# Minibinder variants against tubulin-specific chaperone A

The target is tubulin-specific chaperone A from Parachela, possibly a single domain of it.

Target sequence: MADPRLRNLKVKTGVVKRLYREKISYEKELEKERQKLTSMRQKGEDEYRVKKQEEVVQECLMMIPNCKIRLNNSWTDLKTSVEAEPGFSNTEEYQEAKKVLNEVEPNLR

Starting binder: DELEEEVEELEEEVNKADELDPADVDAMAKLLKRLRPFLKKLKKMSEGGSSEEESDRFDRLIRKVRRLIKRLKFFLKDVMEELEAEAD

Folding the sequences together gives this model.
């Protein structure tokens, strides 16, 4: 594991994986807070409480675009590194990088 | 206030740590050691019977800190998955 190019692929793969999980986590949080807001409105909860919950939902919404940008940049960076190093195609680092690229690509939009 | 600045400093530290090699688990462990007591402190202060406005501020800080802790746990999950793949 002394080759800096293989280490670089491994590090970039990890960045993409973490950002993807982060995006999923924020999307799940948003859905949970939206369901809470809908429930509060259906129960006729106090207008002040409903407004505070609307702010929580908006907070969650604001986090997703930034995460998408970071994920897209990291994915593109990893893809470029993989394409620059076809000689490593037999390595576990390269194969894992390609697996992660394919898994994440549909979620980039 | 002071607590908001402290959260921003911790967020900066977590952002720097995201670029670390998975083998550098020590940096993540140190950040978790700082964040867990800080979260407990925030929860205690939120329960301390401050105004609704201050309670809302503490709740926002608590959410930010929980998200930072979750990001660190994602890093640790990646390390565990790499170790399992190598143990084949």
């Amino acid at each position: 594991m002394a080759d800096p190019r293989l280490r670089n692929l491994k590090v970039k793969t990890g960045v993409v994986k973490r950002l993807y999980r982060e995006k999923i986590s924020y999307e799940k949080e948003l859905e949970k807070e939206r369901q809470k807001l809908t429930s509060m409105r259906q129960k006729g909860e106090d207008e002040y409480r409903v407004k505070k919950q609307e702010e929580v939902v908006q907070e969650c919404l604001m986090m997703i675009p930034n995460c998408k940008i970071r994920l897209n940049n990291s994915w593109t960076d990893l893809k470029t590194s993989v394409e620059a190093e076809p000689g490593f195609s037999n390595t576990e680092e390269y194969q894992e990088a390609k697996k992660v690229l394919n898994e994440v690509e549909p979620n980039l939009r | 206030d002071e607590l908001e600045e402290e959260v921003e400093e911790l967020e900066e530290e977590v952002n720097k740590a995201d670029e670390l090699d998975p083998a550098d688990v020590d940096a993540m462990a140190k950040l978790l050691k700082r964040l867990r007591p800080f979260l407990k402190k925030l929860k205690k202060m939120s329960e301390g019977g401050s105004s609704e406005e201050e309670s809302d501020r503490f709740d926002r800080l608590i959410r930010k800190v929980r998200r930072l802790i979750k990001r660190l746990k994602f890093f640790l999950k990646d390390v565990m998955e790499e170790l399992e793949a190598e143990a084949d």

All structures and binding outcomes here are computed predictions, and none has been tested experimentally.

1. Relative to the starting design, which is the initial reference, R60M+R71E+F74Y is predicted to weaken the association with the target. In the reference, all three positions lie on binder helix 3: R60 is near the target's like-charged K52, R71 forms a salt bridge with target E22, and F74 rests against target R21, E22 and S25. The variant cannot be placed reliably, so its contacts are unknown. Setting a glutamate opposite E22 is a plausible cost, though it is not tested alone.

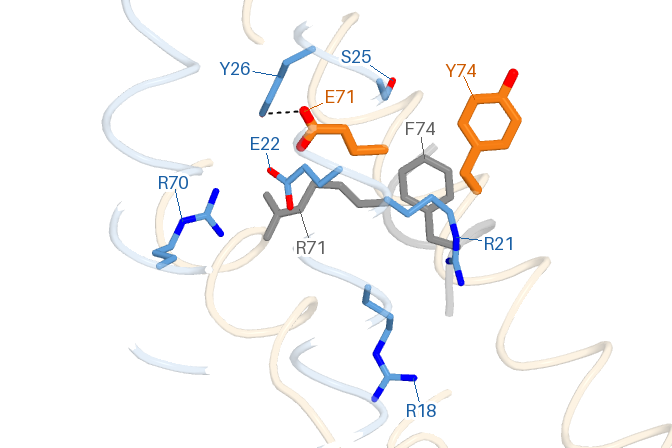
R71E and F74Y near target R21, E22, S25 and R70, with old side chains gray, new ones orange and target residues blue. Dashes in these pictures mark polar contacts in a single prediction; only those that persist from model to model count as bonds in the text.

2. With E81I+E82R, the modelled complex holds about as well as before. Late in helix 3, I81 gives up salt bridges to target K17 and R21, while R82 trades contact with target K10 for a slight touch on V11. New salt bridges from binder D59, R60 and K70 may compensate. The reference is unchanged.

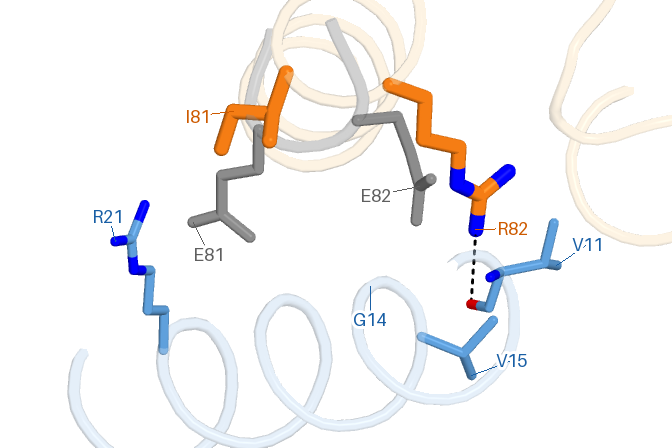
E81I and E82R near target V11, G14, V15 and R21, with the old binder laid onto the new pose.

3. Variant E19R+R60L+F74V behaves as a severely compromised binder in the prediction. E19, on helix 1, only grazes target V11 in the reference, and no dependable pose emerges for the variant. An arginine facing this basic part of the target, or a short valine replacing F74, could be costly, but the effects cannot be separated.

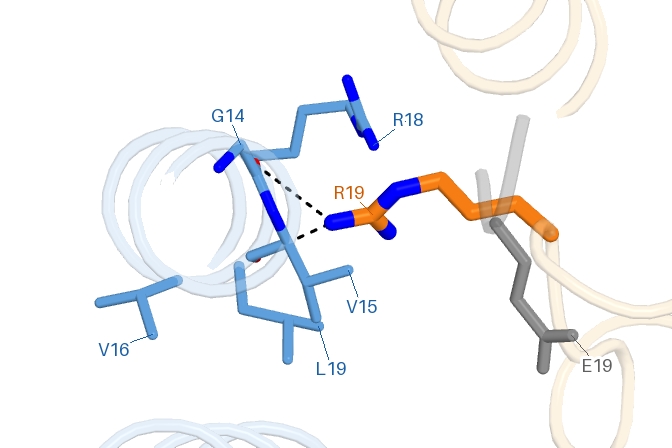
E19R beside target G14, V15, R18 and L19.

4. Against the reference, E19Q+K77F leaves the predicted association essentially unaltered. Q19 makes no steady contact. F77, on helix 3, lies against target R21 as the lysine did, without the like charge, but binder E81 loses its salt bridge to target K17. These effects may cancel, and neither substitution is kept.

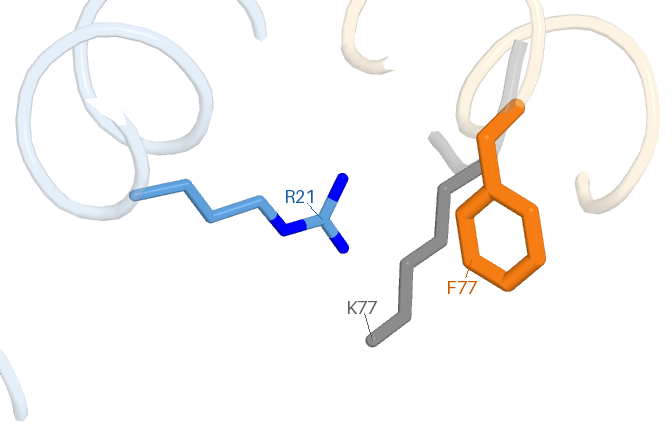
K77F beside target R21.

5. After F74D+K77I, the computed complex remains about as strong. D74 only brushes target R21, I77 has no lasting contact, and binder D78 and E81 lose salt bridges to target R18 and K17. Binder E52 gains a hydrogen bond to target Y48. The contacts do not readily explain the tie, but it suggests that the ring of F74 contributes little here. The reference stays.

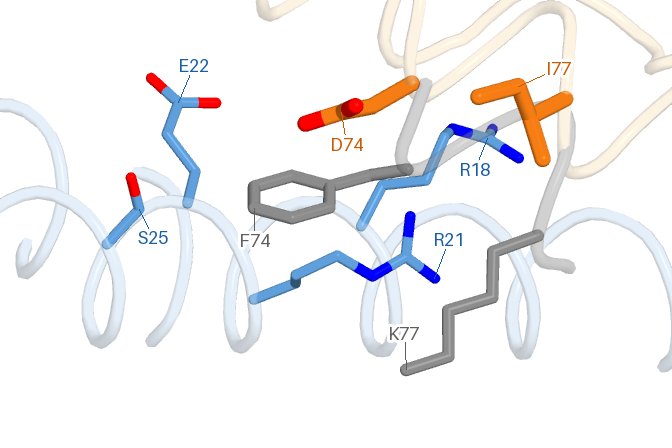
F74D and K77I near target R18, R21, E22 and S25.

6. Variant F74L+D78Q+E82L is predicted to be a greatly improved binder. L74 keeps contact with target R21 and E22 and reaches R18 in place of S25. Where D78 formed salt bridges with target R18 and R21, Q78 lies over G14 and V15 and hydrogen-bonds to R18 and the backbone of V11. L82 covers target V11 as well as K10, and binder E86 gains a salt bridge to target R7.

Although this target helix is rich in basic residues, it seems to reward a close fit from neutral side chains. Glycine leaves room for an approaching residue, while valine and the stems of lysine and arginine offer nonpolar surface. No single substitution can take the credit, and all three enter the new reference.

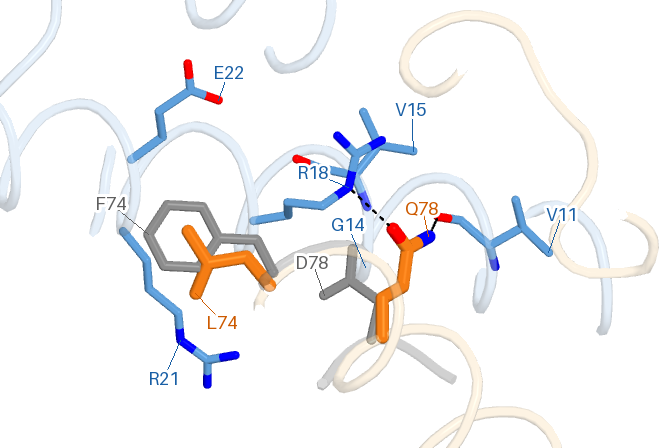
D78Q and F74L near target V11, G14, V15, R18, R21 and E22, with the old binder laid onto the new pose.

7. Relative to this reference, D18E+L74F sharply weakens the predicted association. On helix 1, E18 keeps the aspartate's salt bridge to target R70 but loses the one to R18. F74 contacts only target R21, and the pose shifts, breaking the hydrogen bond from binder Q78 to the target's V11 backbone. The larger ring may not fit the seat that leucine occupies, although two positions change at once.

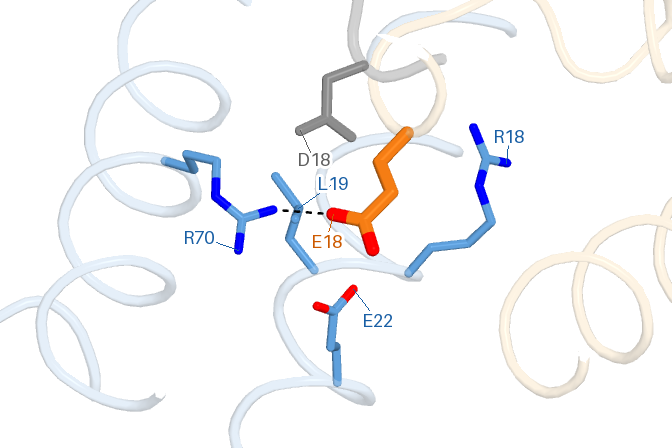
D18E near target R18, L19, E22 and R70.

8. Owing to R63D+K77G+L82K, the modelled complex weakens greatly. No trustworthy pose is found, so only the old contacts offer clues. Binder R63, midway along helix 3, lies against target V56 and pairs with E59, which an aspartate would tend to repel. Glycine can destabilize a helix, and K82 puts a positive charge where leucine met target K10 and V11. Any of these could contribute.

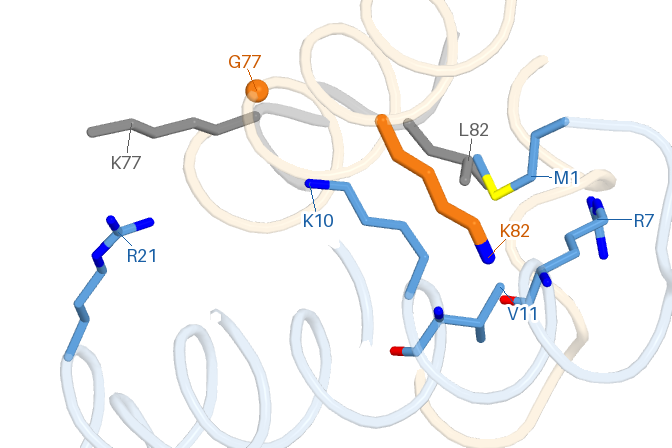
L82K and K77G near target R7, K10, V11 and R21, with the variant laid onto the earlier pose.

9. Variant R60N+L74R+Q78N is modelled as a much poorer binder. It docks differently, with R74 against target E22, S25 and Y26 and forming a salt bridge to E29. N60 loses the arginine's bridge to target E59. N78, one carbon shorter than glutamine, contacts target R21 instead of V11, G14, V15 and R18. The new charge pair apparently cannot make up for the lost fit.

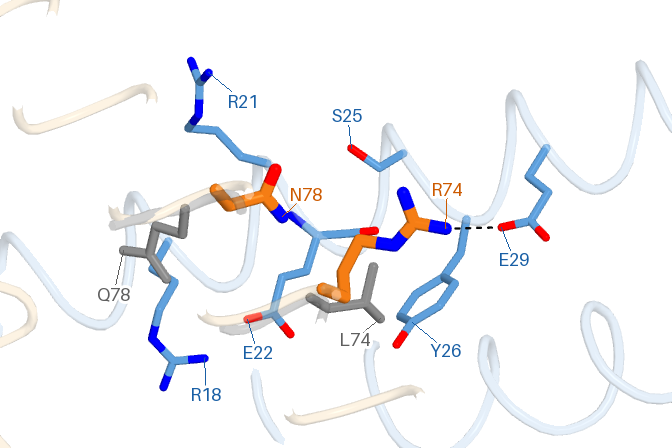
L74R and Q78N near target R21, E22, S25, Y26 and E29, with the old binder laid onto the new pose.

10. Compared with the reference, E52K+K77S+A85V is expected to weaken the association. Binder position 52, early in helix 3, still contacts target Y48. S77 removes a like charge beside target R21, and V85 makes fuller contact with target K10 than alanine did. These contacts do not explain the decline. Serine and valine both favor helices less than the residues they replace, which may matter.

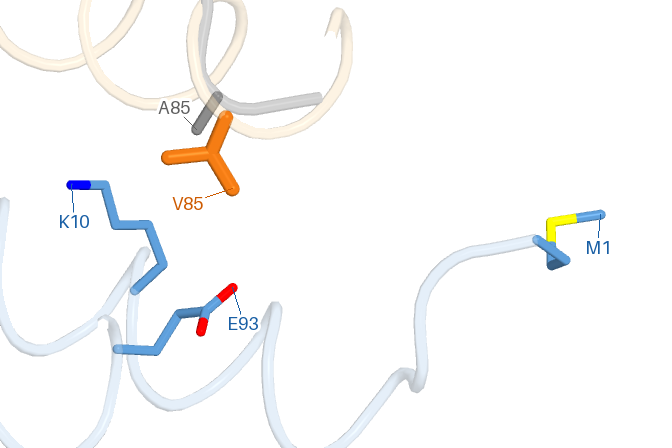
A85V near target M1, K10 and E93.

11. With D56E+E81D+E86I, the predicted complex becomes far weaker. Binder E56 preserves the hydrogen bond to target Y48 and the contact with K52. The shorter D81 no longer reaches target K17, and I86 loses the salt bridge to target R7. Losing both charge pairs near the end of helix 3 is a possible cause, though variant 2 tolerated losing the K17 bridge in a different background.

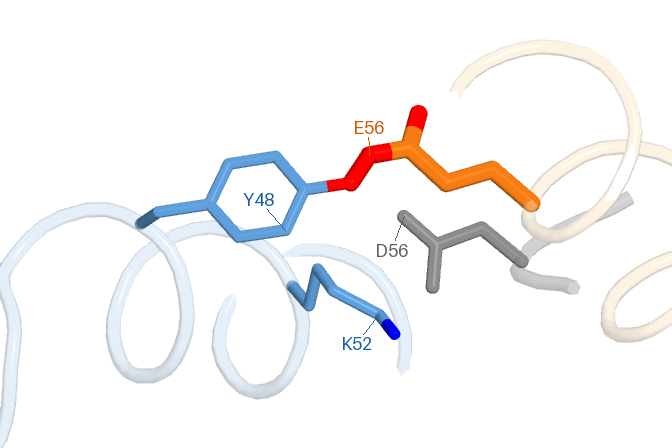
D56E beside target Y48 and K52.

12. Variant D1S+K77I behaves as an improved binder in the model. Binder position 1 makes no steady target contact before or after. I77 only skims target R21 but removes the positive charge beside it, and binder L82 now also reaches target R7. Relief of repulsion is a plausible contributor, yet removing K77 brought no net gain in other combinations, including variants 4 and 5. Both substitutions join the reference.

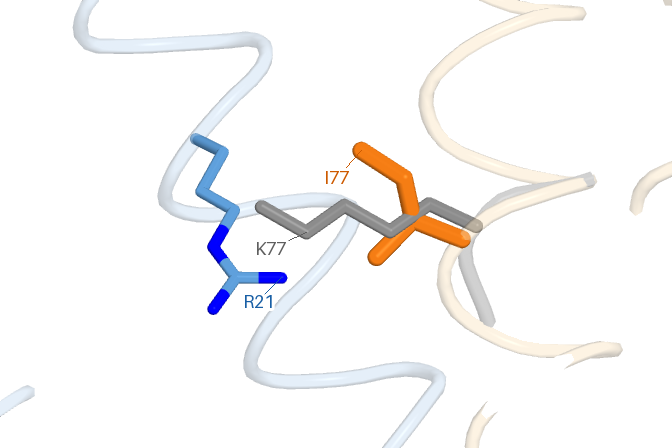
K77I beside target R21.

13. Relative to the updated reference, D18E+V79A strengthens the predicted association. E18 retains the salt bridge to target R18, loses the one to R70 and remains near the like-charged E22. Position 79 on helix 3 has no steady target contact, although alanine may stabilize the helix. Binder R71 is no longer close to target R70, while binder D56 loses its hydrogen bond to target Y48.

The contacts give no clear reason for the gain. Since D18E is acceptable here, L74F becomes the likelier cause of the decline in variant 7. Both substitutions are carried forward.

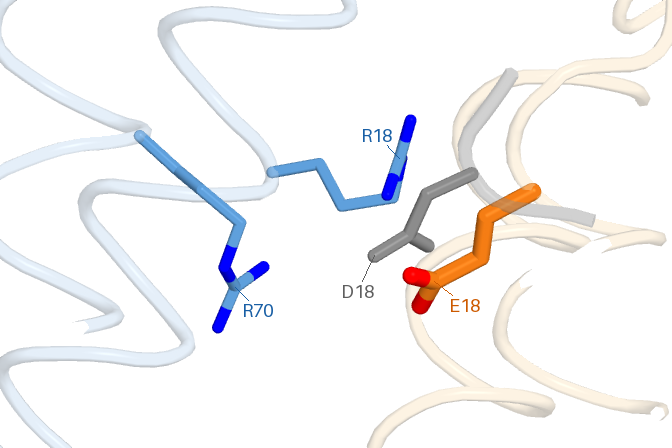
D18E near target R18 and R70.

14. Owing to R63I+R67S, the computed complex weakens markedly. In the reference, both arginines pair with target E59, and R67 also bridges to E29 and lies against Y26 and M63. I63 touches target E59 and M62, S67 keeps only M63, and the pose shifts. This part of the target appears to need long, positive side chains that supply both charge pairing and nonpolar contact.

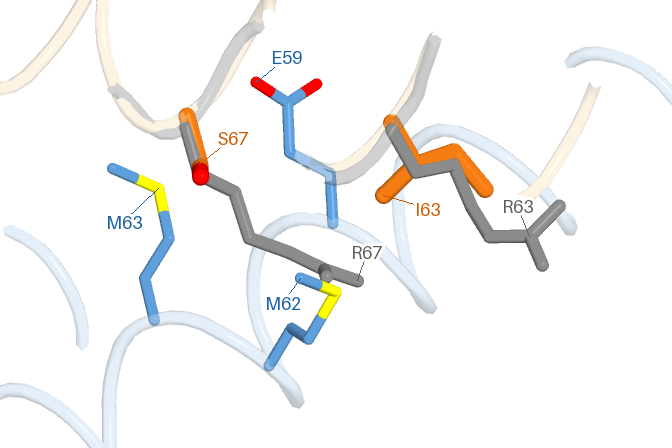
R63I and R67S near target E59, M62 and M63, with the old binder laid onto the new pose.

15. Variant E52D+E53A is predicted to bind about as well as the reference. D52 sits more fully against target Y48, A53 just reaches it, and binder D56 regains its hydrogen bond to the same tyrosine. Small gains at this edge of the interface seem to count for little, and the reference stands.

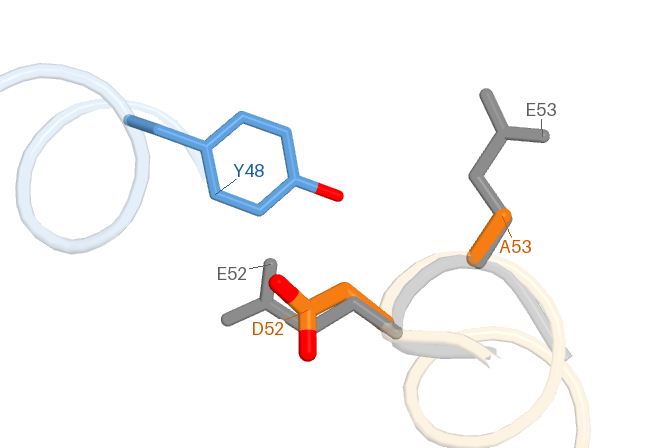
E52D and E53A beside target Y48.

16. Against the reference, I77Y+L82A greatly weakens the modelled association. Neither new side chain holds a steady contact, whereas L82 spanned target R7, K10 and V11. The pose shifts, and binder L74 loses target R18 while binder R67 loses target Y26. Because I77 hardly touched the target, removing the leucine is the more likely cause.

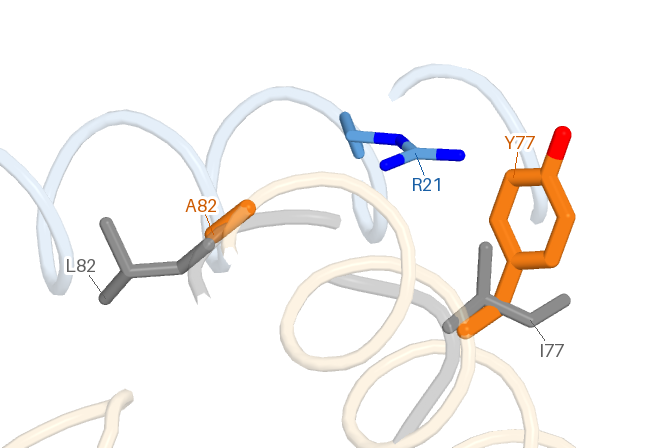
L82A and I77Y with target R21, the old binder laid onto the new pose.

17. After L82N+A85D, the predicted complex is much weaker. Neither N82 nor D85 stays in contact with the target, so the leucine's contacts disappear along with the alanine's light touch on target M1 and K10. The pose again shifts, and binder Q78 loses its hydrogen bond to the target's V11 backbone. Together with variant 16, this suggests that L82 holds the end of helix 3 in place.

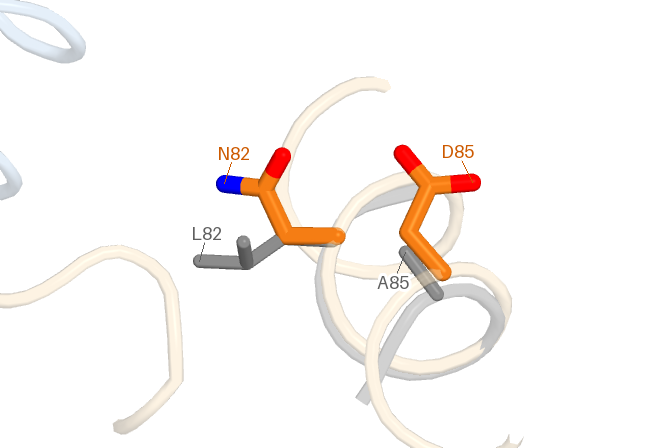
L82N and A85D, with the old binder laid onto the new pose and no target residue close enough to draw.

18. Variant I77E+E86Y is modelled as roughly equivalent to the reference. E77 gains a salt bridge to target R21. Y86 gives up the bridge to target R7 but lies against A2, R7, K10 and E93, hydrogen-bonding to the last. The broader contact brings no net benefit, and neither substitution is kept.

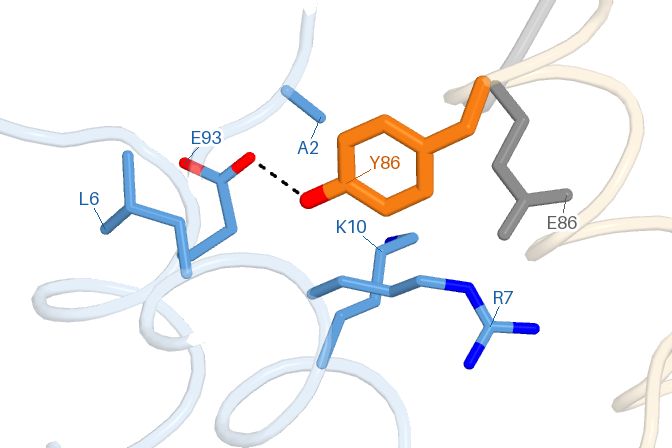
E86Y among target A2, L6, R7, K10 and E93.

The best design overall is variant 13, which carries D1S+D18E+F74L+K77I+D78Q+V79A+E82L. It has a confidently modelled interface and is predicted to bind far better than the starting design.

Final binder: SELEEEVEELEEEVNKAEELDPADVDAMAKLLKRLRPFLKKLKKMSEGGSSEEESDRFDRLIRKVRRLIKRLKLFLIQAMELLEAEAD

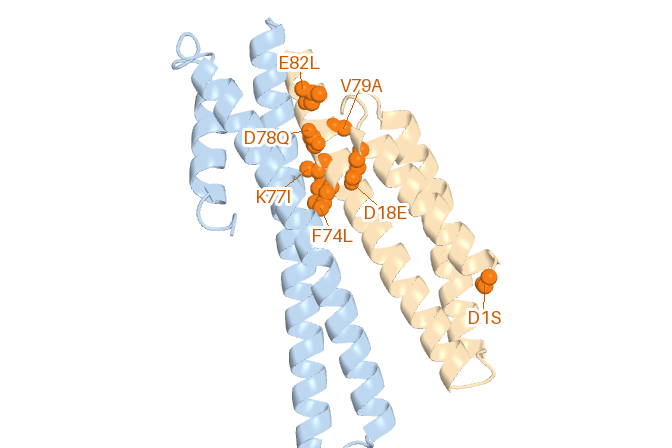
The final complex, with the target pale blue, the binder pale orange and side chains that differ from the start as orange spheres.

The predictions favor a binder whose helix 3 fits closely along the target's R7 to E22 stretch. That means leucine at 74 against target R18, R21 and E22, glutamine at 78 over G14 and V15 with hydrogen bonds to R18 and the V11 backbone, and leucine at 82 across R7, K10 and V11. They also favor long, positive side chains facing the target's acids, with binder R63 and R67 at E59 and E29, and binder R71 at E22. Around this core, binder E18, D21, E81 and E86 pair with target R18, R7, K17 and R7 respectively, while binder P22 and F75 cover target V11 and R18.

Position 77 does best without its lysine, though no replacement is a clear requirement, and extra contact near target Y48 offers little. Once the core is in place, the predictions argue against phenylalanine or arginine at 74, a shorter amide at 78, small or polar residues at 82, loss of the arginines at 63 and 67, and removal of the 81 and 86 salt bridges together. Every variant combines substitutions, so these preferences at individual positions remain inferences.